# Editing a minibinder against a haloacid dehalogenase-like hydrolase

The target is a haloacid dehalogenase-like hydrolase from Actinomycetota, or possibly one domain of it.

Target sequence: MTEAIHIPDVQLVLWDIDGTLVNTAGQGRAAFMQAFEAVLGRPPVLDDVPMAGRTDYAISLDLLRRNGVSQPEELLPRMFEELSTALWQRRDLMAERGHPQPGVREALIEIGGLPRVLQSLVTGNIEPNARMKLAAFGLDRLVDIDIGGYGSGHGARSELVGVARRKALAKHTVRVRAADTILVGDTPLDVDAARAAGARIVAVATGPYTAEELERARPDTVLEDLSDVDALLTALGLDGTGL

The site combines a target helix bearing Arg165, Arg166, Lys167, Leu169 and Ala170 with two main loop segments. One lies near the amino terminus and includes Ile5, His6 and Ile7. The other follows the helix and includes Thr173, Arg175 and Arg177.

Starting binder sequence: MDRIYTFEELMAMLEEVKNSNLSLEEKYEMASFIAEAGAELKNYKQKLELAEALLEFAEELDAQ

Predicted structure:
């Protein structure tokens, strides 16, 4: 008789951080500018570099190139080291002046109580800074940071979804199908990443984009914020009892 | 699981399953077996490499 061997299929919720889970009161940007000045040895020349929805990798290369660095990839290890140091130095100010976005803590706790659901991150942050941002607001133990996709590599944000799925299998011996992966983010880039990865996407209007702007990117759902847990569970497809 | 497999053994098993004439259902069962055996690996880089190969294979099976 052939023995049946099964690994369970689970659902995976992948959160963005900035503008979705937390507001750092500008400390993320300040840490970035501080790190960049440390690497260049002078203040950077670029006032209008957009950061929302981009990875630390992409932002770092863009800034280094615009500031005359001919081989910016060679400075990325130093840049990321300085970026983590800078945010570490700012952690108390971030905790004092920033906040979790409305309803986030309760949402993470409620989802964390569901069977066959894992939570982690898909974020443009390097991993140390993702940990620091969550820790500043007491959120770091409410998600499985070990299986997240982080922004230290050259890959598109959509590739980080696959990274998280591989880490879930490696750590938990569970299979996450792309269609059972749900991103939650606050930018059109999050919507694009989910679509490219074959995942679902709940957009939240808690970042720099209005609900109307997010609707133009055609997410599966737009929420104003995370304060209505039942609406969130419905949007994620997690409101059923058929676990 | 009664036996401990090496990373090299698990990758070879996966390649055999890919090239086999097993049914779709049997291929999923073998992929699941390989995934469970892979949980015993101690080298994290090898665990991630095996996980990548398994997810690629499962997606190919899903498309059939």
């Amino acid at each position: 008789m052939t023995e049946a061997i099964h690994i369970p299929d689970v659902q995976l919720v992948l959160w963005d951080i900035d503008g979705t889970l937390v507001n750092t009161a500008g400390q993320g940007r300040a840490a970035f500018m501080q790190a960049f000045e440390a690497v260049l040895g002078r203040p950077p020349v670029l006032d209008d570099v957009p950061m929302a929805g981009r990875t630390d990798y992409a932002i770092s290369l863009d800034l280094l190139r615009r500031n005359g660095v001919s081989q910016p990839e060679e400075l990325l290890p130093r840049m990321f080291e300085e970026l983590s140091t800078a945010l570490w130095q700012r952690r108390d100010l971030m905790a004092e002046r920033g906040h979790p976005q409305p309803g986030v803590r309760e949402a993470l706790i409620e989802i964390g109580g569901l069977p066959r659901v894992l939570q982690s991150l898909v974020t443009g942050n390097i991993e140390p800074n993702a940990r620091m941002k969550l820790a500043a607001f007491g959120l770091d133990r409410l998600v499985d940071i070990d299986i997240g996709g982080y922004g230290s590599g050259h890959g598109a944000r959509s590739e980080l979804v696959g990274v998280a799925r591989r880490k879930a299998l490696a750590k938990h011996t569970v299979r996450v199908r792309a269609a059972d992966t749900i991103l939650v983010g606050d930018t059109p880039l999050d919507v694009d990443a989910a679509r490219a990865a074959g995942a679902r996407i709940v957009a939240v209007a808690t970042g720099p984009y209005t609900a109307e702007e997010l609707e133009r990117a055609r997410p599966d759902t737009v929420l104003e914020d995370l304060s209505d847990v039942d609406a969130l569970l419905t949007a994620l497809g997690l409101d059923g009892t058929g676990l | 699981m009664d036996r401990i497999y090496t990373f090299e053994e698990l990758m070879a098993m996966l390649e055999e399953v890919k090239n086999s004439n097993l049914s779709l259902e049997e291929k999923y069962e073998m992929a699941s077996f390989i995934a469970e055996a892979g949980a015993e690996l101690k080298n994290y880089k090898q665990k991630l490499e095996l996980a990548e190969a398994l997810l690629e294979f499962a997606e190919e099976l899903d498309a059939q």

This 64-residue minibinder meets the site with its second and third helices. Each trial edits the parent sequence, meaning the best design up to that point. Binding has not been measured, and every structure and outcome here comes from computational prediction.

## Trial 1: Glutamate in place of Ala58

What happens with glutamate in place of Ala58, on the binder's third helix?

Result: Predicted affinity falls sharply, and the edit is dropped. The alanine only grazes target Arg175. An acid might be expected to pair with that arginine, but the variant cannot be placed on the target with confidence. One possible reason is that a charge here loses more in contact with water than it gains from pairing.

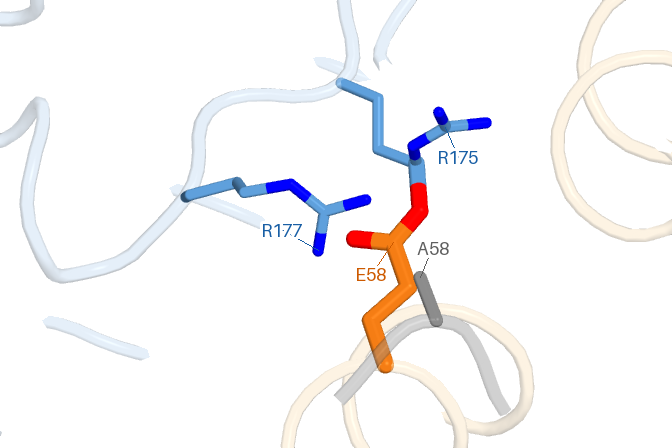
Glutamate in place of binder Ala58 near target Arg175 and Arg177, with the old side chain gray, the new one orange and target residues blue. Throughout, dashed lines are the polar contacts of just the one model drawn; the text goes by what most predictions agree on, which may be fewer bonds.

## Trial 2: Phenylalanine in place of Lys47

How does the binder fare with phenylalanine in place of Lys47, also on the third helix?

Result: It ranks about the same, so the parent sequence stays. The lysine rests against target Ala170 and hydrogen bonds to its backbone. Phenylalanine cannot make that side-chain bond and finds no lasting contact, while the binder adopts a different pose. That shift makes the value of the original bond hard to judge.

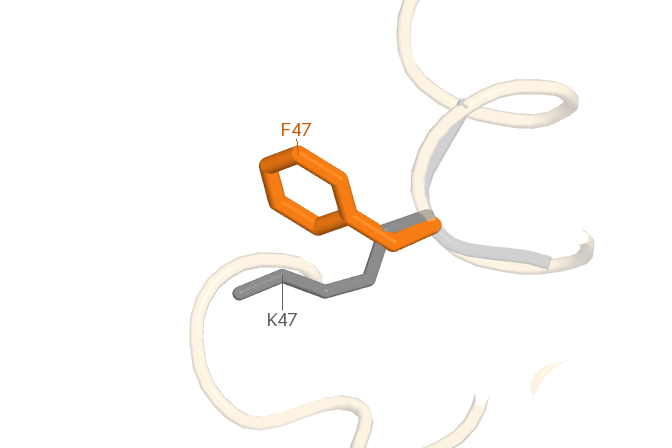
Phenylalanine in place of binder Lys47, with the old binder laid onto the new pose and no target residue near enough to draw.

## Trial 3: Tryptophan in place of Glu52

What does tryptophan in place of Glu52 do in the middle of the binder's third helix?

Result: Predicted affinity is essentially unchanged, and the edit is not kept. The glutamate lies against target Arg166. A tryptophan ring can stack on arginine, but this one has no consistent partner, and the binder again sits differently on the target.

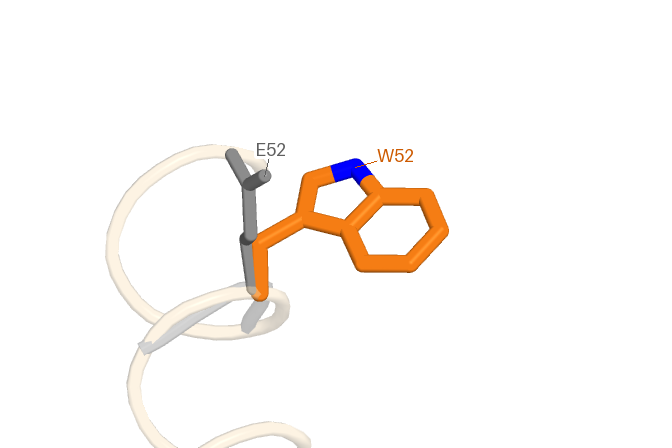
Tryptophan in place of binder Glu52, with the old binder overlaid on the new pose and no target residue within drawing range.

## Trial 4: Leucine in place of Ala39

On the binder's second helix, what follows from leucine in place of Ala39?

Result: The variant is predicted to bind more weakly and is set aside. The alanine makes only glancing contact with target Thr173, and with leucine no reliable bound arrangement emerges. There may be too little room for the larger side chain.

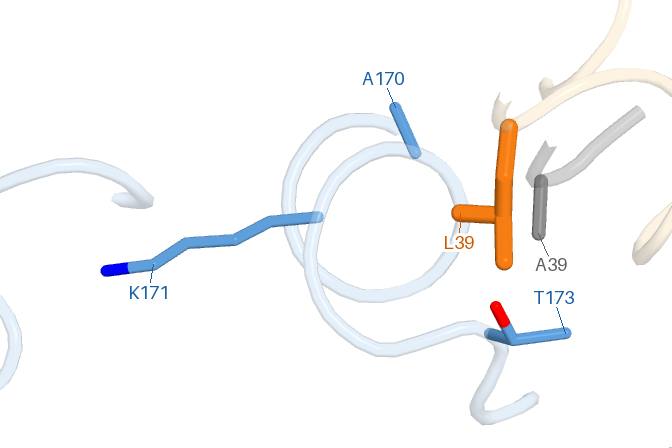
Leucine in place of binder Ala39, beside target Ala170, Lys171 and Thr173.

## Trial 5: Isoleucine in place of Leu55

What is the effect of isoleucine in place of Leu55 on the binder's third helix?

Result: The modelled interaction gets weaker, so leucine stays. It nestles among target Arg165, Arg166 and Leu169, whereas the variant's position on the target is uncertain. Isoleucine is the same size but branches closer to the backbone, which may suit both this surface and the binder's helix less well.

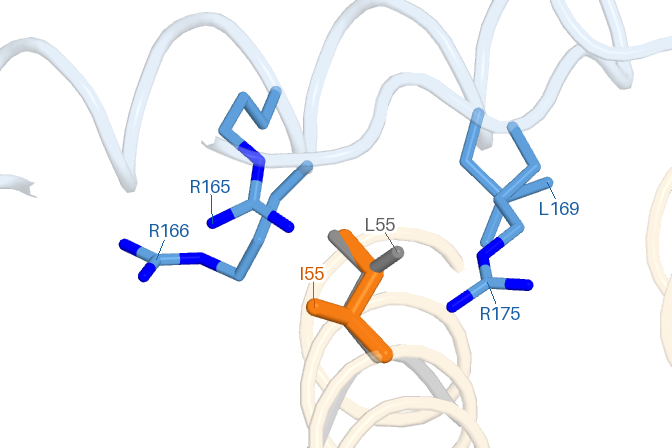
Isoleucine in place of binder Leu55, with target Arg165, Arg166, Leu169 and Arg175.

## Trial 6: Tyrosine in place of Glu36

How does the binder respond to tyrosine in place of Glu36 on its second helix?

Result: Predicted affinity rises sharply, and the variant becomes the parent sequence. The glutamate merely brushes target Ile5, Ile7 and Thr173, while tyrosine settles against all three. A broad, uncharged ring probably covers this largely nonpolar patch better than a carboxylate, which prefers water.

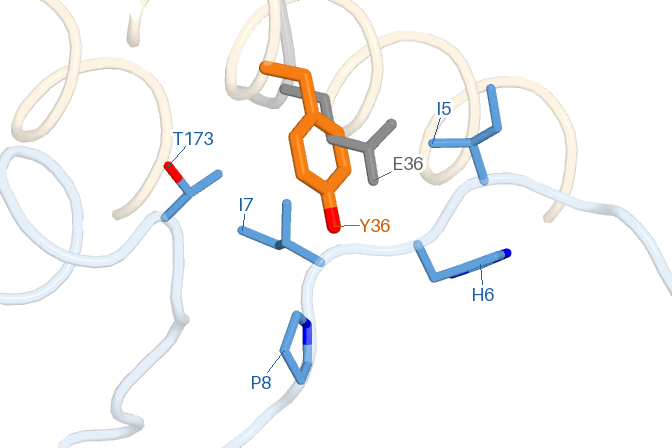
Tyrosine in place of binder Glu36, with target Ile5, His6, Ile7, Pro8 and Thr173.

## Trial 7: Aspartate in place of Leu48

With Tyr36 now in the binder, what comes of aspartate in place of Leu48 on the third helix?

Result: The design ranks far lower and is discarded. The leucine leans on target Arg166 and Lys167, and the aspartate variant has no dependable pose. Both target residues carry their positive charges on long hydrocarbon stems, so a short acid may give up contact with the stems without pairing well with the tips.

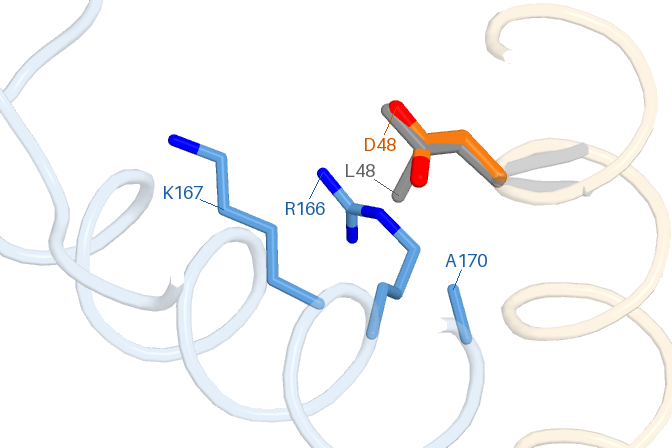
Aspartate in place of binder Leu48, laid onto the earlier design's pose beside target Arg166, Lys167 and Ala170.

## Trial 8: Phenylalanine in place of Leu48

At the same binder position, what about phenylalanine in place of Leu48?

Result: This edit is predicted to diminish binding greatly, and leucine is retained. The ring keeps the contacts with target Arg166 and Lys167 and also reaches Val163, so the contacts alone do not explain the loss. Together with the aspartate trial, it suggests that leucine's shape matters as well as its nonpolar character.

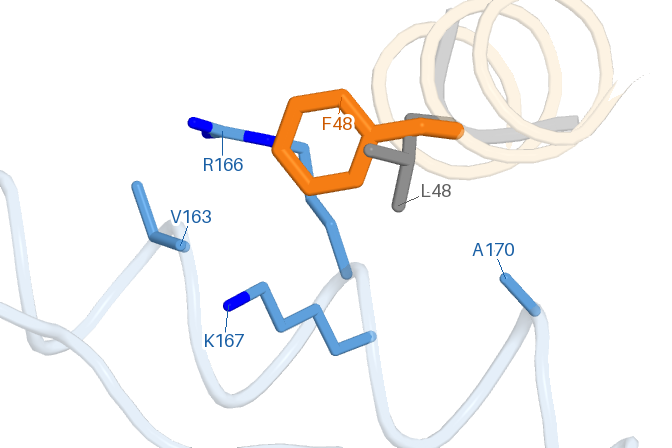
Phenylalanine in place of binder Leu48, with target Val163, Arg166, Lys167 and Ala170.

## Trial 9: Tryptophan in place of Glu52, alongside Tyr36

What does tryptophan in place of Glu52 do now that the parent sequence carries Tyr36?

Result: Predicted affinity falls steeply, and glutamate remains. Glu52 lies along target Arg166, where its charge is complementary, and with tryptophan the binder has no convincing placement. The same edit is neutral in the starting design, perhaps because an alternative pose can match that design but not the improved one.

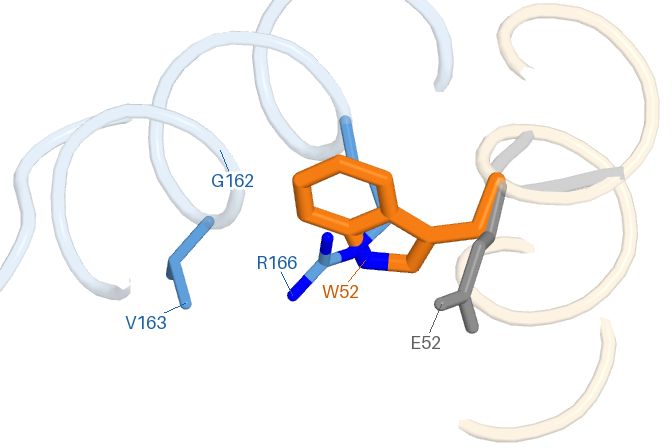
Tryptophan in place of binder Glu52, laid onto the earlier design's pose near target Gly162, Val163 and Arg166.

## Trial 10: Tryptophan in place of Ala58

Farther along the binder's third helix, what happens with tryptophan in place of Ala58?

Result: The variant is predicted to bind more tightly, and Trp58 joins Tyr36 in the parent sequence. Before the edit, alanine contacts only target Arg175. Tryptophan keeps that contact and extends to Ile7 and Leu169. Its large ring system likely helps by bridging nonpolar side chains from the target's amino-terminal loop and its helix.

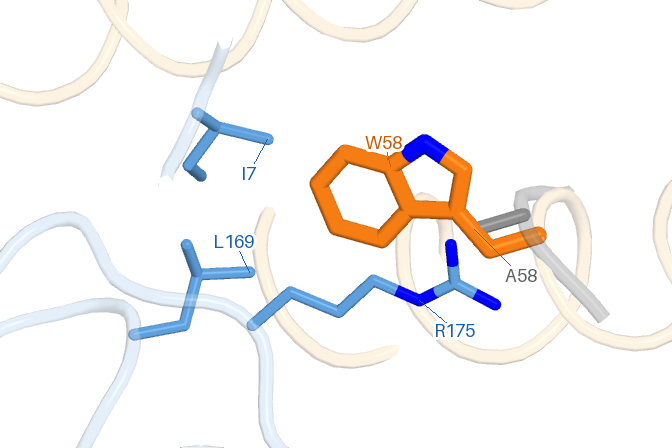
Tryptophan in place of binder Ala58, with target Ile7, Leu169 and Arg175.

## Trial 11: Aspartate in place of Trp58

How does the binder fare with aspartate in place of Trp58?

Result: The modelled interaction gets much weaker, so tryptophan stays. Aspartate forms a salt bridge with target Arg175 but gives up Ile7 and Leu169. Binder Asp62 loses its own bridge to that arginine, and binder Tyr36 parts from target Ile7 and Thr173.

New contacts do not make up the difference: binder Ser32 hydrogen bonds to target Arg175, binder Leu55 touches the same residue, and binder Ala39 meets target Thr173. Both acids tried at position 58 rank far lower, which suggests that covering nonpolar surface matters more here than pairing charges.

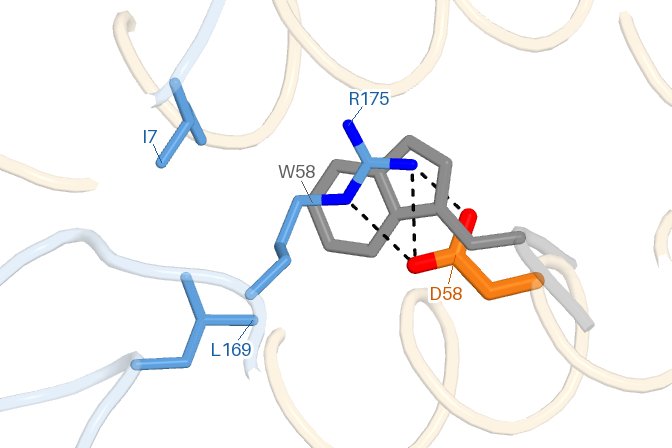
Aspartate in place of binder Trp58, with target Ile7, Leu169 and Arg175.

## Trial 12: Tryptophan in place of Leu55

What follows from tryptophan in place of Leu55, one helical turn from the binder's Trp58?

Result: The design ranks far lower and is not carried forward. In the parent sequence, the leucine fits against target Arg165 and Arg166, while the variant yields no trustworthy pose. Since isoleucine also ranks lower, this position seems to need leucine's particular shape.

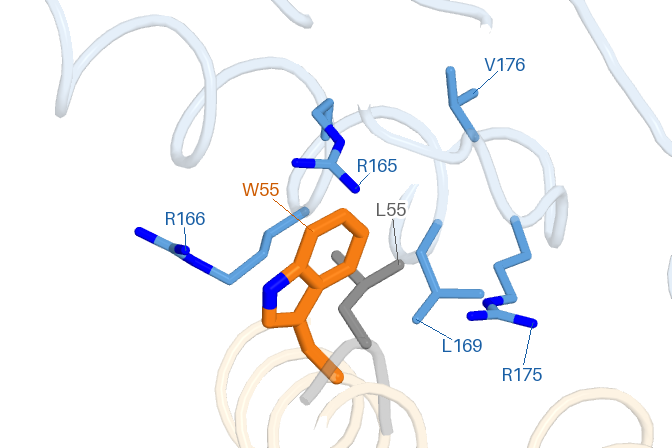
Tryptophan in place of binder Leu55, among target Arg165, Arg166, Leu169, Arg175 and Val176.

## Trial 13: Glycine in place of Leu54

What is the effect of glycine in place of Leu54, the neighboring binder residue?

Result: The edit is predicted to diminish binding and is dropped. Leucine touches target Leu169, and glycine, lacking a side chain, holds no stable contact. The loss may reflect both the missing nonpolar surface and glycine's tendency to loosen helices.

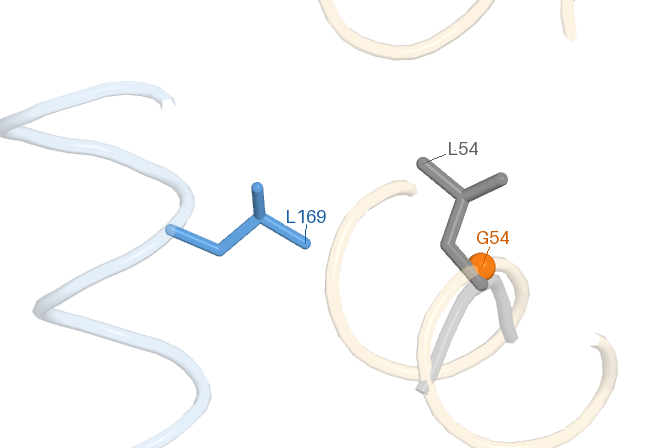
Glycine in place of binder Leu54, beside target Leu169.

## Trial 14: Leucine in place of Ser32

Back on the binder's second helix, what does leucine in place of Ser32 do?

Result: Predicted affinity falls by a wide margin, and serine is kept. Serine sits against target Ile5, whereas leucine contacts Ile7 instead, and binder Tyr36 loses its hold on both isoleucines. The larger side chain, a turn away from the tyrosine, plausibly competes with it for the same patch.

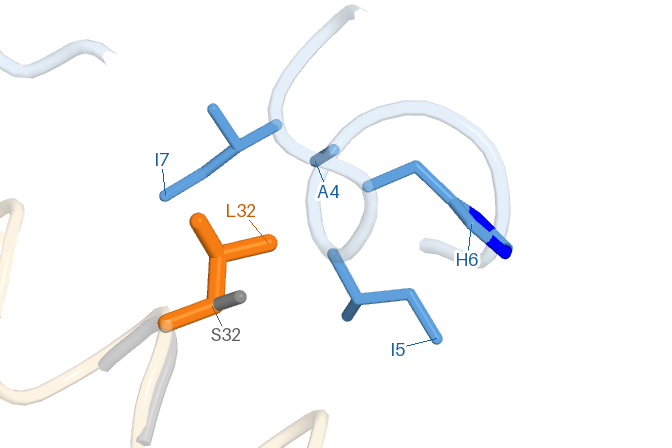
Leucine in place of binder Ser32, with target Ala4, Ile5, His6 and Ile7.

## Trial 15: Tyrosine in place of Trp58

How does the binder respond to tyrosine in place of Trp58 on its third helix?

Result: The modelled interaction is about as strong as before, and the parent sequence stands. Tyrosine retains target Ile7 and Arg175 but not Leu169. Meanwhile, target Ile5 gains a contact with binder Glu29 and loses one with Tyr36. Either aromatic ring appears to serve at position 58, even without reaching target Leu169.

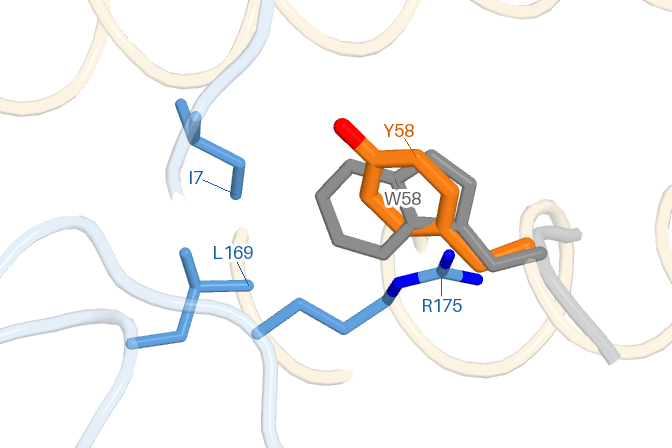
Tyrosine in place of binder Trp58, with target Ile7, Leu169 and Arg175.

## Trial 16: Isoleucine in place of Tyr36

What comes of isoleucine in place of Tyr36 on the binder's second helix?

Result: Predicted affinity holds roughly level, and tyrosine stays. In the parent sequence, it lies against target Ile5, His6, Ile7 and Thr173 and hydrogen bonds to the backbone of His6. Isoleucine keeps only Ile5 and Ile7, which suggests that covering these two side chains supplies most of the benefit.

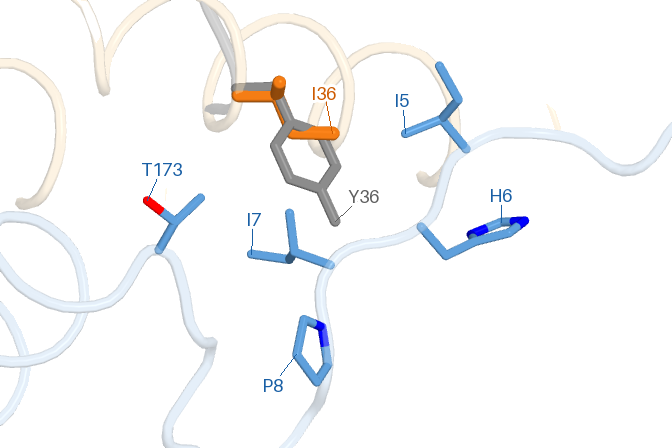
Isoleucine in place of binder Tyr36, with target Ile5, His6, Ile7, Pro8 and Thr173.

## Which design comes out on top?

The best design has tyrosine in place of Glu36 and tryptophan in place of Ala58. It ranks far higher than the starting binder, and its interface is predicted with confidence.

Final binder sequence: MDRIYTFEELMAMLEEVKNSNLSLEEKYEMASFIAYAGAELKNYKQKLELAEALLEFWEELDAQ

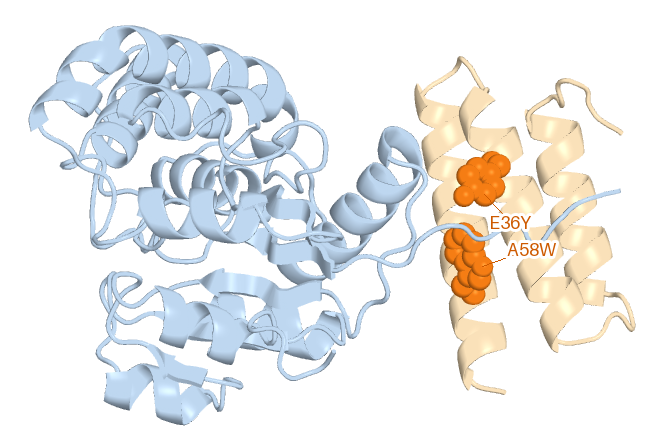
The whole final complex, with the target pale blue, the binder pale orange and the edited side chains Tyr36 and Trp58 as orange spheres.

## What does this target want from a binder?

The predictions favor nonpolar coverage of target Ile5, Ile7 and Leu169. Binder position 36 does well with tyrosine or isoleucine, and position 58 with tryptophan or tyrosine lying between target Ile7 and Arg175. Along the binder's third helix, leucine ranks above every replacement tried at positions 48, 54 and 55. These leucines, with Ala51 and Glu52, form the face that meets the target helix.

Polar contacts flank that face in the model. Binder Glu59 forms a salt bridge with target Arg165, and binder Asp62 with target Arg175 and Arg177, although no trial edits either acid. Binder Lys47 hydrogen bonds to the backbone of target Ala170, a contact of uncertain value.

Despite the site's positive charge, the predictions disfavor the acids tried at binder positions 48 and 58. They also argue against leucine at 32 or 39, glycine at 54, isoleucine at 55, and aromatic bulk at 48, at 55 or, once Tyr36 is present, at 52. Among the positions tried, they reward a larger side chain only at 36 and 58, where it reaches nonpolar target surface that the starting residue leaves largely untouched.